# Fitting a helical minibinder to a bacterial VOC domain-containing protein

An exposed stretch of strand and loop poses two chemical problems at once. Its oily side chains invite a nonpolar cover, while its backbone amides and carbonyls need new hydrogen-bond partners if water is pushed aside. Here a 65-residue minibinder meets such a surface on a bacterial VOC domain-containing protein, using its first and third helices.

Target sequence: MITGLAHTGICVPDCAAAVAFYREVLGLQVLSPPFVMAGNAIRDDMGGLVSDPTMKAAIVGLPGDGDRVLEVIEYLNIEGSGHRAAAALSDHGLTHVALICDDLDSTRADLESKGVRFLVDGIAEVARVRTTWFADPWGVVFILVEKSRPERPYFAQWD

Starting binder: SLTPQEKRGVQMAADIVLGLLKEHGIDMTEEELEGFDLSDYPDLPDNIKVAVAHNYKTFKDILNQ

Structure prediction before any mutation:
């Protein structure tokens, strides 16, 4: 039985640089420092998906948010292709990661001051949530969400 | 002293290094990692050397801070 959603993997060309961005710009915490995974366990796990993987991986997120974290992955023995910064949200597949914030106006202003590229001019109000969109340096699309009822889950804001 | 997160990190680093070495016939205890020298094992595959070197450095860096 599936019991939850957990981590999201983000593939990057430089794990240390991405971890620094997520920590210093987005304010996430390093929950696991980078480790390099290789050998039989990794080949048994994913060798059918990636040939002879050797990967540097770190975990960033917020303490107390359970398994909902970002895994930041760099393949050391495989040259990856560039990011998909120009991919449309209507393209089939995974499109974005959502982040909850307590004050969207001040959070957006802070991220802008740190050079973050926002994909929309301002903040939209949709039902009981406020939103805005940005991309990270590797082309991962994020939506920032301010809930009008912080104690309720995202799907139950209007009850 | 180490934070709970640093204790977990040093243990994970040690477990990864010991596991990789064991896959290649090198049985080592966690205590023996203090004297570990990767140059003693020149026949390890290149990607295993990279993984061992990185994780051992993490192990030492956490312990020596």
């Amino acid at each position: 039985m599936i019991t939850g959603l957990a981590h999201t993997g983000i593939c990057v060309p430089d794990c240390a640089a991405a971890v620094a961005f997520y920590r210093e710009v987005l304010g996430l915490q390093v929950l696991s420092p980078p480790f390099v995974m290789a050998g039989n366990a990794i080949r048994d796990d994913m060798g059918g998906l990636v040939s002879d993987p050797t990967m540097k991986a770190a975990i960033v997120g917020l303490p107390g948010d359970g398994d909902r974290v970002l895994e930041v992955i760099e393949y050391l023995n495989i040259e990856g292709s560039g990011h998909r910064a120009a991919a449309a949200l209507s393209d089939h597949g995974l499109t974005h990661v959502a982040l909850i914030c307590d004050d969207l106006d001040s959070t957006r202003a802070d991220l802008e001051s740190k050079g973050v590229r926002f994909l929309v001019d301002g903040i939209a109000e949709v039902a009981r949530v406020r939103t805005t969109w940005f991309a990270d340096p590797w082309g991962v699309v994020f939506i920032l969400v301010e809930k009008s009822r912080p104690e309720r889950p995202y799907f139950a804001q209007w009850d | 002293s180490l934070t709970p997160q640093e204790k977990r990190g040093v243990q994970m680093a040690a477990d990864i290094v010991l596991g990789l070495l064991k896959e290649h016939g090198i049985d080592m205890t966690e205590e023996e990692l203090e004297g570990f020298d990767l140059s003693d094992y020149p026949d390890l595959p290149d990607n295993i050397k990279v993984a061992v070197a990185h994780n051992y450095k993490t192990f030492k860096d956490i312990l020596n801070q």

Every structure and binding effect below is computed, a plausible estimate with no measurement behind it.

Each round applies one or two swaps to the working design, the best binder so far. Swaps always refer to binder positions and carry forward only if the variant ranks better.

## Round 1: A51F

Q: Ala51, on binder helix 3, rests against target Val36. What happens when A51F replaces its methyl group with an aromatic side chain?

A: Computed binding goes down sharply, and the swap is dropped. The variant cannot be placed on the target with confidence. Alanine probably lets the helix lie close to the target strand, leaving too little room for a ring.

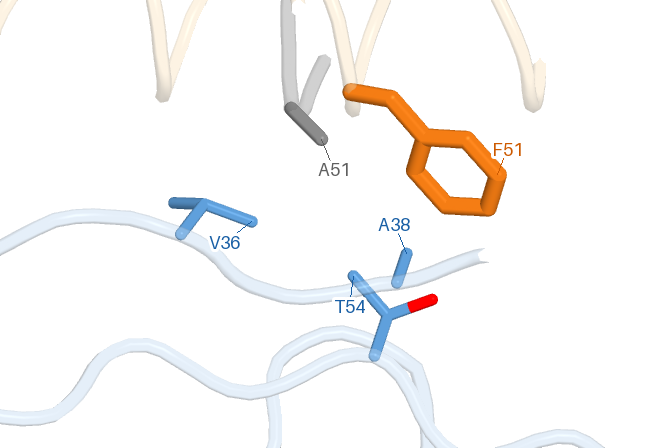
A51F beside target Val36, Ala38 and Thr54, with the old side chain in gray, the new one in orange and target residues in blue. Dashes in these pictures mark polar contacts in a single prediction; the discussion ignores those that don't recur across predictions.

## Round 2: E23R

Q: Glu23, on binder helix 1, lies against target Gly39 and Asn40 and hydrogen-bonds to the Asn40 backbone. What does reversing its charge with E23R do?

A: The variant ranks worse and is set aside, with no reliable binding geometry. Target Asn40 begins a helix, where exposed backbone NH groups tend to welcome a negative hydrogen-bond acceptor. Arginine, a positive donor, probably cannot fill that role.

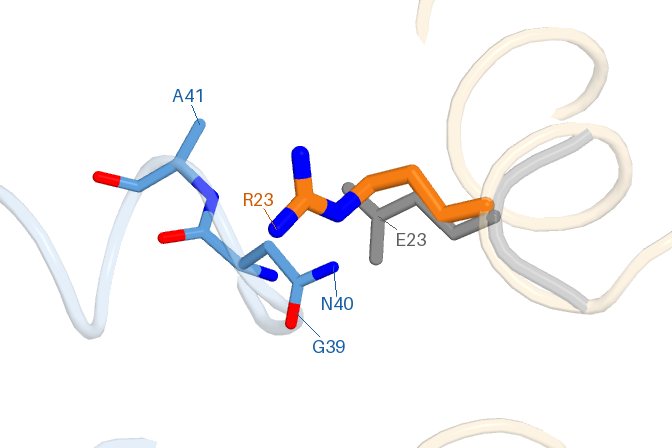
E23R overlaid on the earlier design's pose, near target Gly39, Asn40 and Ala41.

## Round 3: A51R

Q: A51R puts a long, flexible, charged side chain where binder Ala51 meets target Val36. How does it fare?

A: It comes out far behind in the prediction, so alanine stays. No trustworthy complex emerges. Arginine and phenylalanine differ chemically but are both large, which points to limited space as the shared problem.

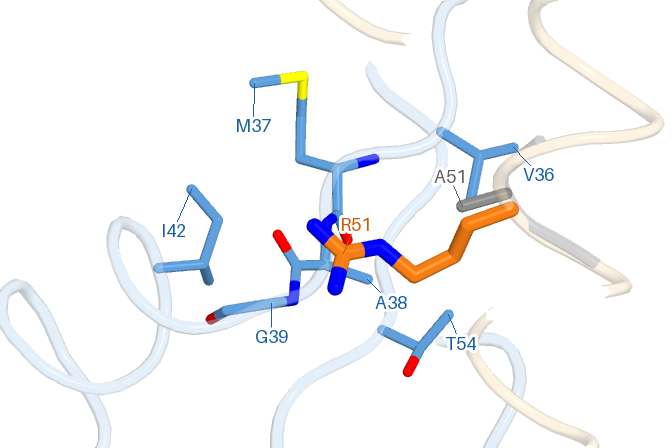
A51R superimposed on the earlier pose, with target residues including Val36, Met37, Ala38 and Thr54.

## Round 4: L20M and N55W

Q: Binder Leu20, on helix 1, grazes target Ala38 and Gly39, while binder Asn55, on helix 3, hydrogen-bonds to the backbone of target Val36. What follows from pairing L20M with N55W?

A: The pair is predicted to impair binding severely, and neither swap is kept. The binder's placement becomes uncertain. Tryptophan may crowd the strand and break the backbone bond, though its effect cannot be separated from the methionine's.

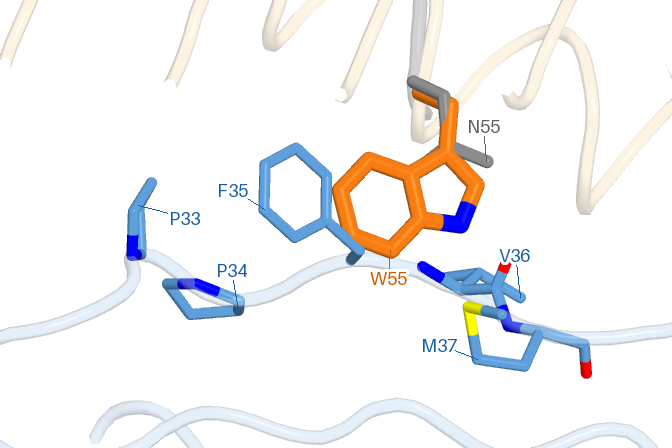
N55W laid onto the earlier pose, alongside target Pro33 through Met37.

## Round 5: N55L

Q: N55L alone replaces the binder amide that bonds to target Val36 with a hydrocarbon of similar size. Which way does the prediction move?

A: Computed binding goes down, and Asn55 remains. The variant finds no convincing position on the target. Leucine adds little bulk but its side chain cannot hydrogen-bond, suggesting that the amide's link to the backbone matters.

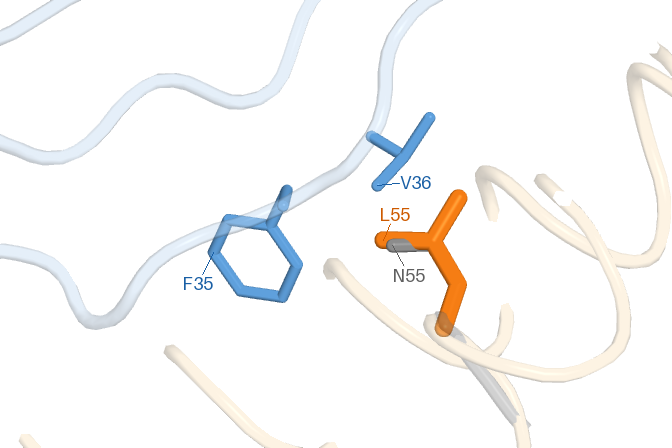
N55L overlaid on the earlier pose, next to target Phe35 and Val36.

## Round 6: E23S and H54V

Q: E23S shortens the binder side chain reaching target Gly39 and Asn40. H54V replaces a helix 3 histidine that bonds to the target's Pro34 backbone and touches its Phe35, Val36 and Lys56. What is their joint effect?

A: Together they rank worse, so the starting binder remains the working design. The modelled complex is too uncertain to read. Each swap could remove a hydrogen bond to the target backbone, and either or both may be responsible.

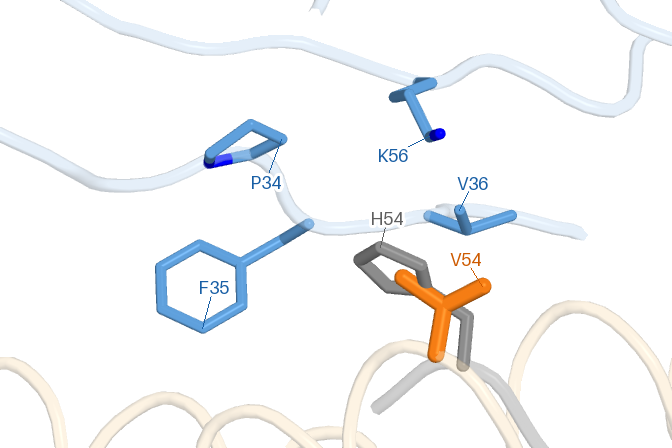
H54V among target Pro34, Phe35, Val36 and Lys56.

## Round 7: A13G and H54E

Q: A13G removes a helix 1 methyl group that sits on target Phe35. H54E puts an acid where the binder's histidine meets target Pro34, Phe35, Val36 and Lys56. How does this pair rank?

A: It ranks better and becomes the working design. Binder Glu54 keeps contact with target Val36 and forms a salt bridge with target Lys56, while binder Gly13 only brushes target Phe35. Binder Asn55 now packs against target Phe35 and Val36, and binder Thr58 against target Pro33. The backbone bonds from binder position 54 to target Pro34 and from binder Gln5 to target Leu31 are lost.

Charge pairing and a small resettling of the helices may outweigh those losses, but neither swap can be credited alone.

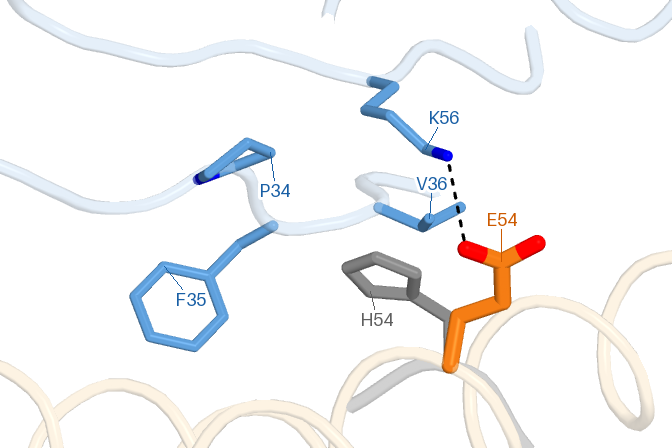
H54E with target Pro34, Phe35, Val36 and Lys56.

## Round 8: E23L

Q: Binder Glu23 still touches target Gly39 and bonds to the target's Asn40 backbone. What if E23L makes it nonpolar?

A: Computed binding falls steeply, and the swap is discarded. The leucine makes no lasting target contact. Binder Ile48 picks up target Ala38, but binder Gln5 loses its contacts with target Val30 and Leu31, and binder Asn47 its hydrogen bond to target Thr54. Removing one polar anchor seems to shift the whole interface.

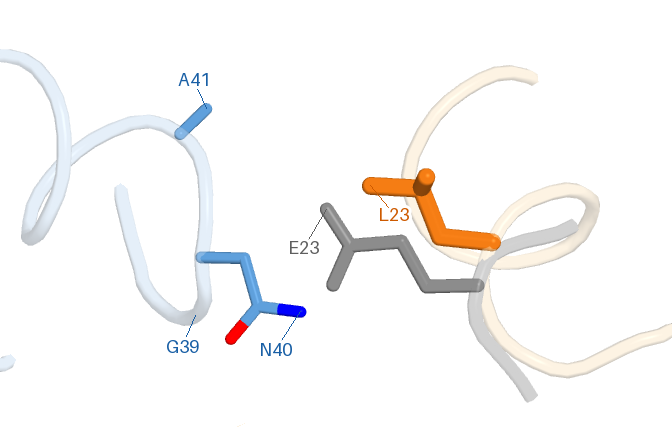
E23L near target Gly39, Asn40 and Ala41.

## Round 9: E23Y

Q: E23Y offers target Gly39 and Asn40 a ring and a hydroxyl in place of the glutamate. What is the result?

A: This variant ranks far worse, leaving Glu23 in place. The tyrosine leans on target Asn40 without bonding to its backbone. Again binder Ile48 gains target Ala38 and binder Asn47 loses its bond to target Thr54. Packing alone apparently cannot replace the carboxylate.

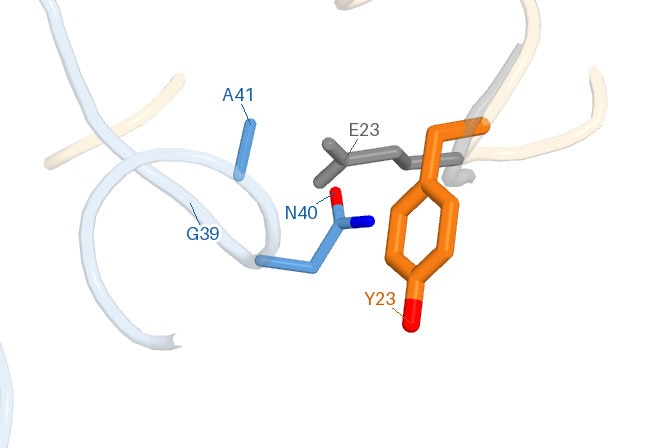
E23Y beside target Gly39, Asn40 and Ala41.

## Round 10: N47E and E54S

Q: On binder helix 3, Asn47 touches and hydrogen-bonds to target Thr54, while Glu54 contacts target Val36 and pairs with target Lys56. What comes of relocating the negative charge through N47E and E54S?

A: Predicted binding suffers badly, and both swaps are rejected. There is no dependable structure to inspect. Serine cannot form the salt bridge, and glutamate lacks asparagine's donor group, so either change might contribute.

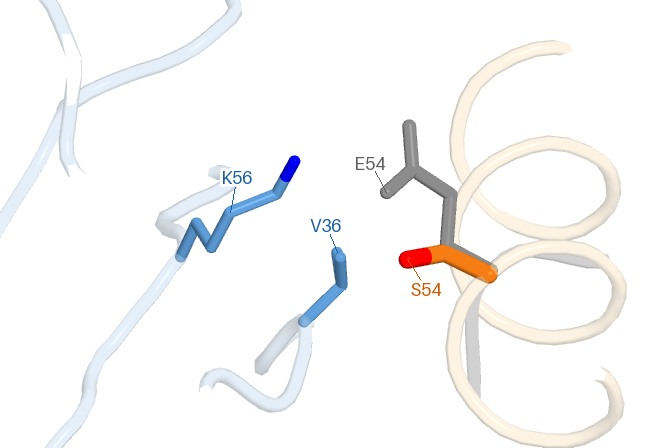
E54S with target Val36 and Lys56.

## Round 11: E23K and I62L

Q: E23K places a positive charge where the binder meets target Gly39 and Asn40. I62L reshapes a helix 3 residue that skims target Pro33. Where does the combination land?

A: It lands far behind in the prediction, and the working design stands. Binder Leu62 now packs against target Pro33, and binder Ile48 against target Ala38, but the lysine merely grazes target Ala41. Hydrogen bonds to target Asn40, Val30 and Thr54 disappear. The resemblance to rounds 8 and 9 makes the missing glutamate the likelier cause.

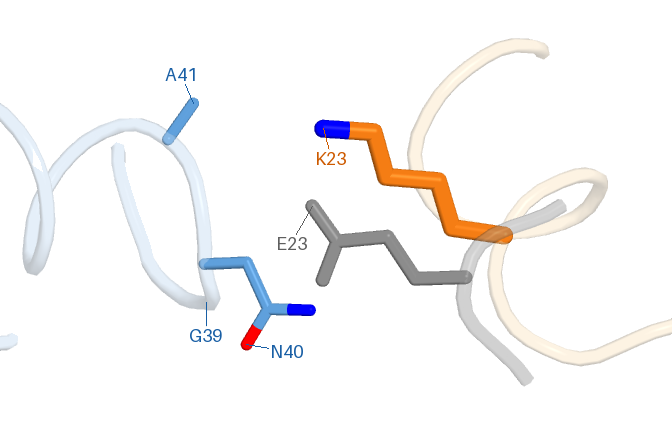
E23K near target Gly39, Asn40 and Ala41.

## Round 12: M12A and E23Q

Q: M12A trims a helix 1 side chain lying on target Phe35, and E23Q turns the acid at target Gly39 and Asn40 into a neutral amide. How do they compare with the working design?

A: They rank worse and are not retained. Binder Ala12 still touches target Phe35, and binder Gln23 keeps the backbone bond to target Asn40 but loses the surrounding packing. Binder Ile48 again meets target Ala38 as the bond to target Thr54 vanishes. Charge may matter beyond the hydrogen bond, although the smaller alanine could also be costly.

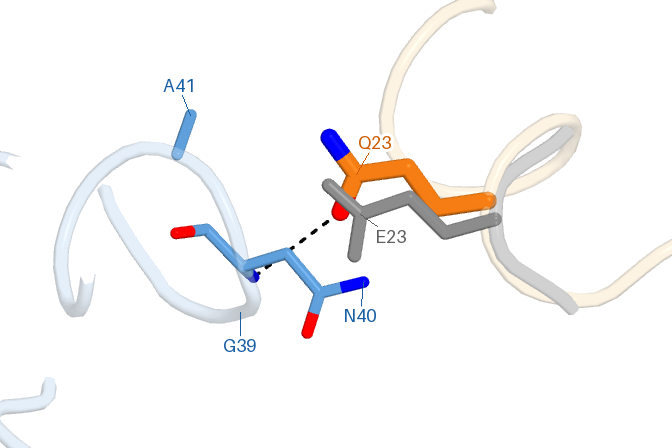
E23Q alongside target Gly39, Asn40 and Ala41.

## Round 13: I16M and L20I

Q: On binder helix 1, Ile16 covers target Phe35 and Met37, and Leu20 now rests on target Ala38. What do the conservative swaps I16M and L20I bring?

A: Computed binding goes down, so neither carries forward. The methionine keeps both partners, while the new isoleucine hardly reaches target Val36 and Ala38. Binder Glu23 gains a hydrogen bond to target Asn40 and a salt bridge with target Arg43. A poorer nonpolar fit may outweigh these gains, but the contacts give no clear explanation.

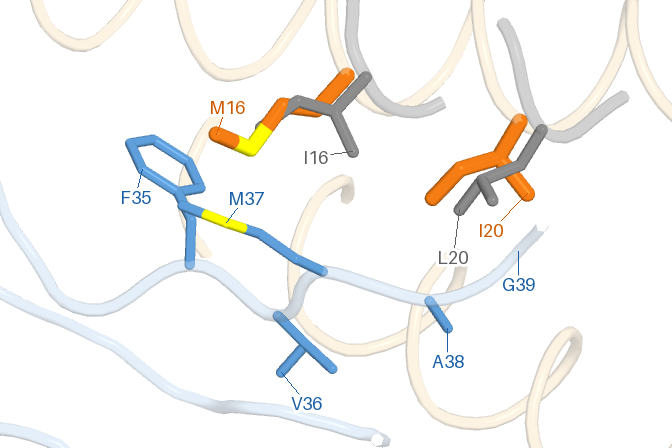
I16M and L20I along target Phe35 through Gly39.

## Round 14: G9D

Q: Gly9, on binder helix 1, makes only glancing contact with target Phe35. What happens when G9D adds a short acidic side chain?

A: Computed binding goes up strongly, and G9D joins A13G and H54E in the working design. The aspartate sits against target Pro33, and binder Gln5 regains its backbone bond to target Leu31, although binder Asn55 leaves target Phe35. No new salt bridge appears, so the benefit may come from filling a gap or stiffening the helix by replacing glycine.

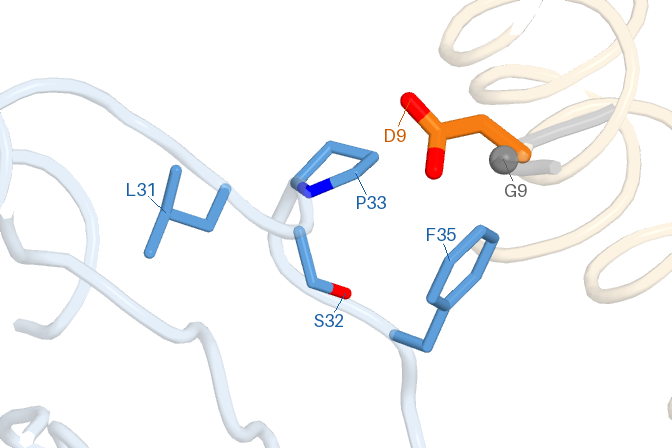
G9D with target Leu31, Ser32, Pro33 and Phe35.

## Round 15: T58I

Q: Thr58, on binder helix 3, contacts target Pro33 and Phe35. What does making it fully nonpolar with T58I do?

A: The ranking is about the same, and threonine stays. Isoleucine touches the same two residues, so the hydroxyl seems dispensable. The salt bridge from binder Glu54 to target Lys56 is lost, suggesting that it is either inessential here or compensated for.

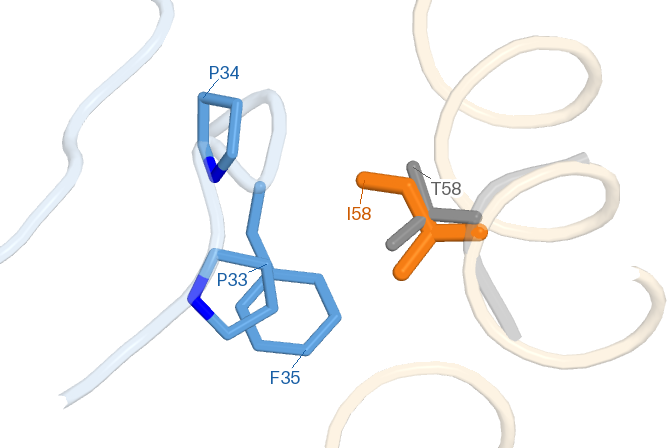
T58I beside target Pro33, Pro34 and Phe35.

## Round 16: D27K

Q: Asp27 lies in a binder loop with no persistent target contact. How does the charge reversal D27K play out?

A: Predicted binding holds roughly level, and the swap is not adopted. Lysine also stays clear of the target, probably too far away for its charge to matter.

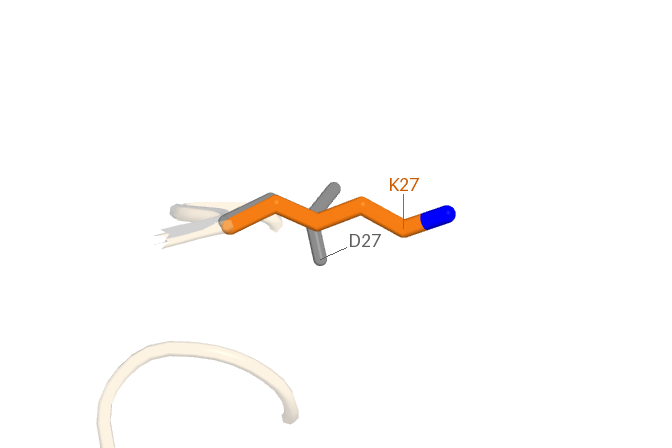
D27K, with no target residue near enough to draw.

## Round 17: V10A

Q: Val10 is on binder helix 1 but has no regular partner on the target. What is the effect of shrinking it with V10A?

A: The prediction is close to a tie, so the working design is unchanged. Alanine likewise finds no partner. Packing disappears between binder Gln5, Leu20 and Thr58 and target Leu31, Ala38 and Pro33, respectively. Why this costs so little is unclear from the contacts.

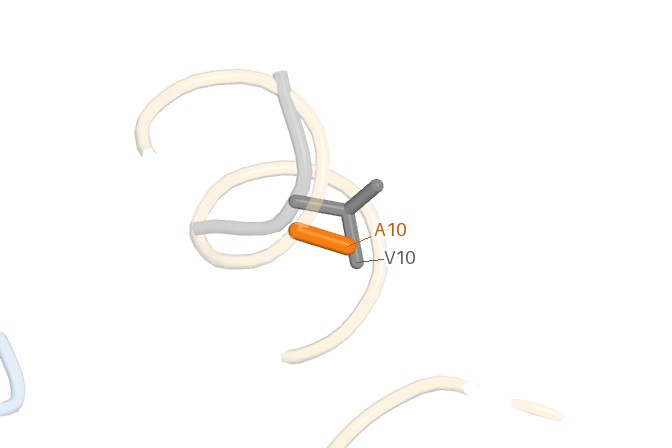
V10A, with no target residue within drawing distance.

## What this target wants from a binder

The best design overall carries G9D, A13G and H54E, and comes out far ahead of the start in the prediction, with a confidently modelled interface.

Final binder: SLTPQEKRDVQMGADIVLGLLKEHGIDMTEEELEGFDLSDYPDLPDNIKVAVAENYKTFKDILNQ

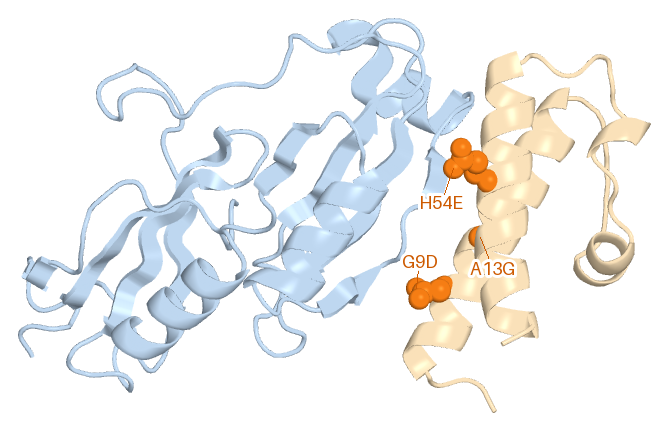
The final complex, with the target in pale blue, the binder in pale orange and side chains that differ from the start as orange spheres.

The predictions favor a close nonpolar fit over target Phe35 through Ala38, supplied by binder Met12, Ile16, Leu20 and Ala51. Position 51 appears to need a small side chain, and even gentle reshaping of 16 and 20 together ranks worse. Beside target Pro33, aspartate is strongly preferred to glycine at binder position 9, while position 58 accepts threonine or isoleucine.

Around that core, the favored design uses polar anchors. Binder Gln5 bonds to the backbone of target Val30 and Leu31, binder Asn55 to that of target Val36, and binder Asn47 to target Thr54. Glutamate suits binder position 54, near target Lys56, though its predicted benefit appears only alongside Gly13.

The most consistent preference is for binder Glu23 at the target helix that begins with Asn40, since every variant lacking it ranks worse. The predictions thus favor keeping that acid, avoiding bulk at binder position 51, and avoiding hydrophobic replacements for the side chains that bond to the target's backbone.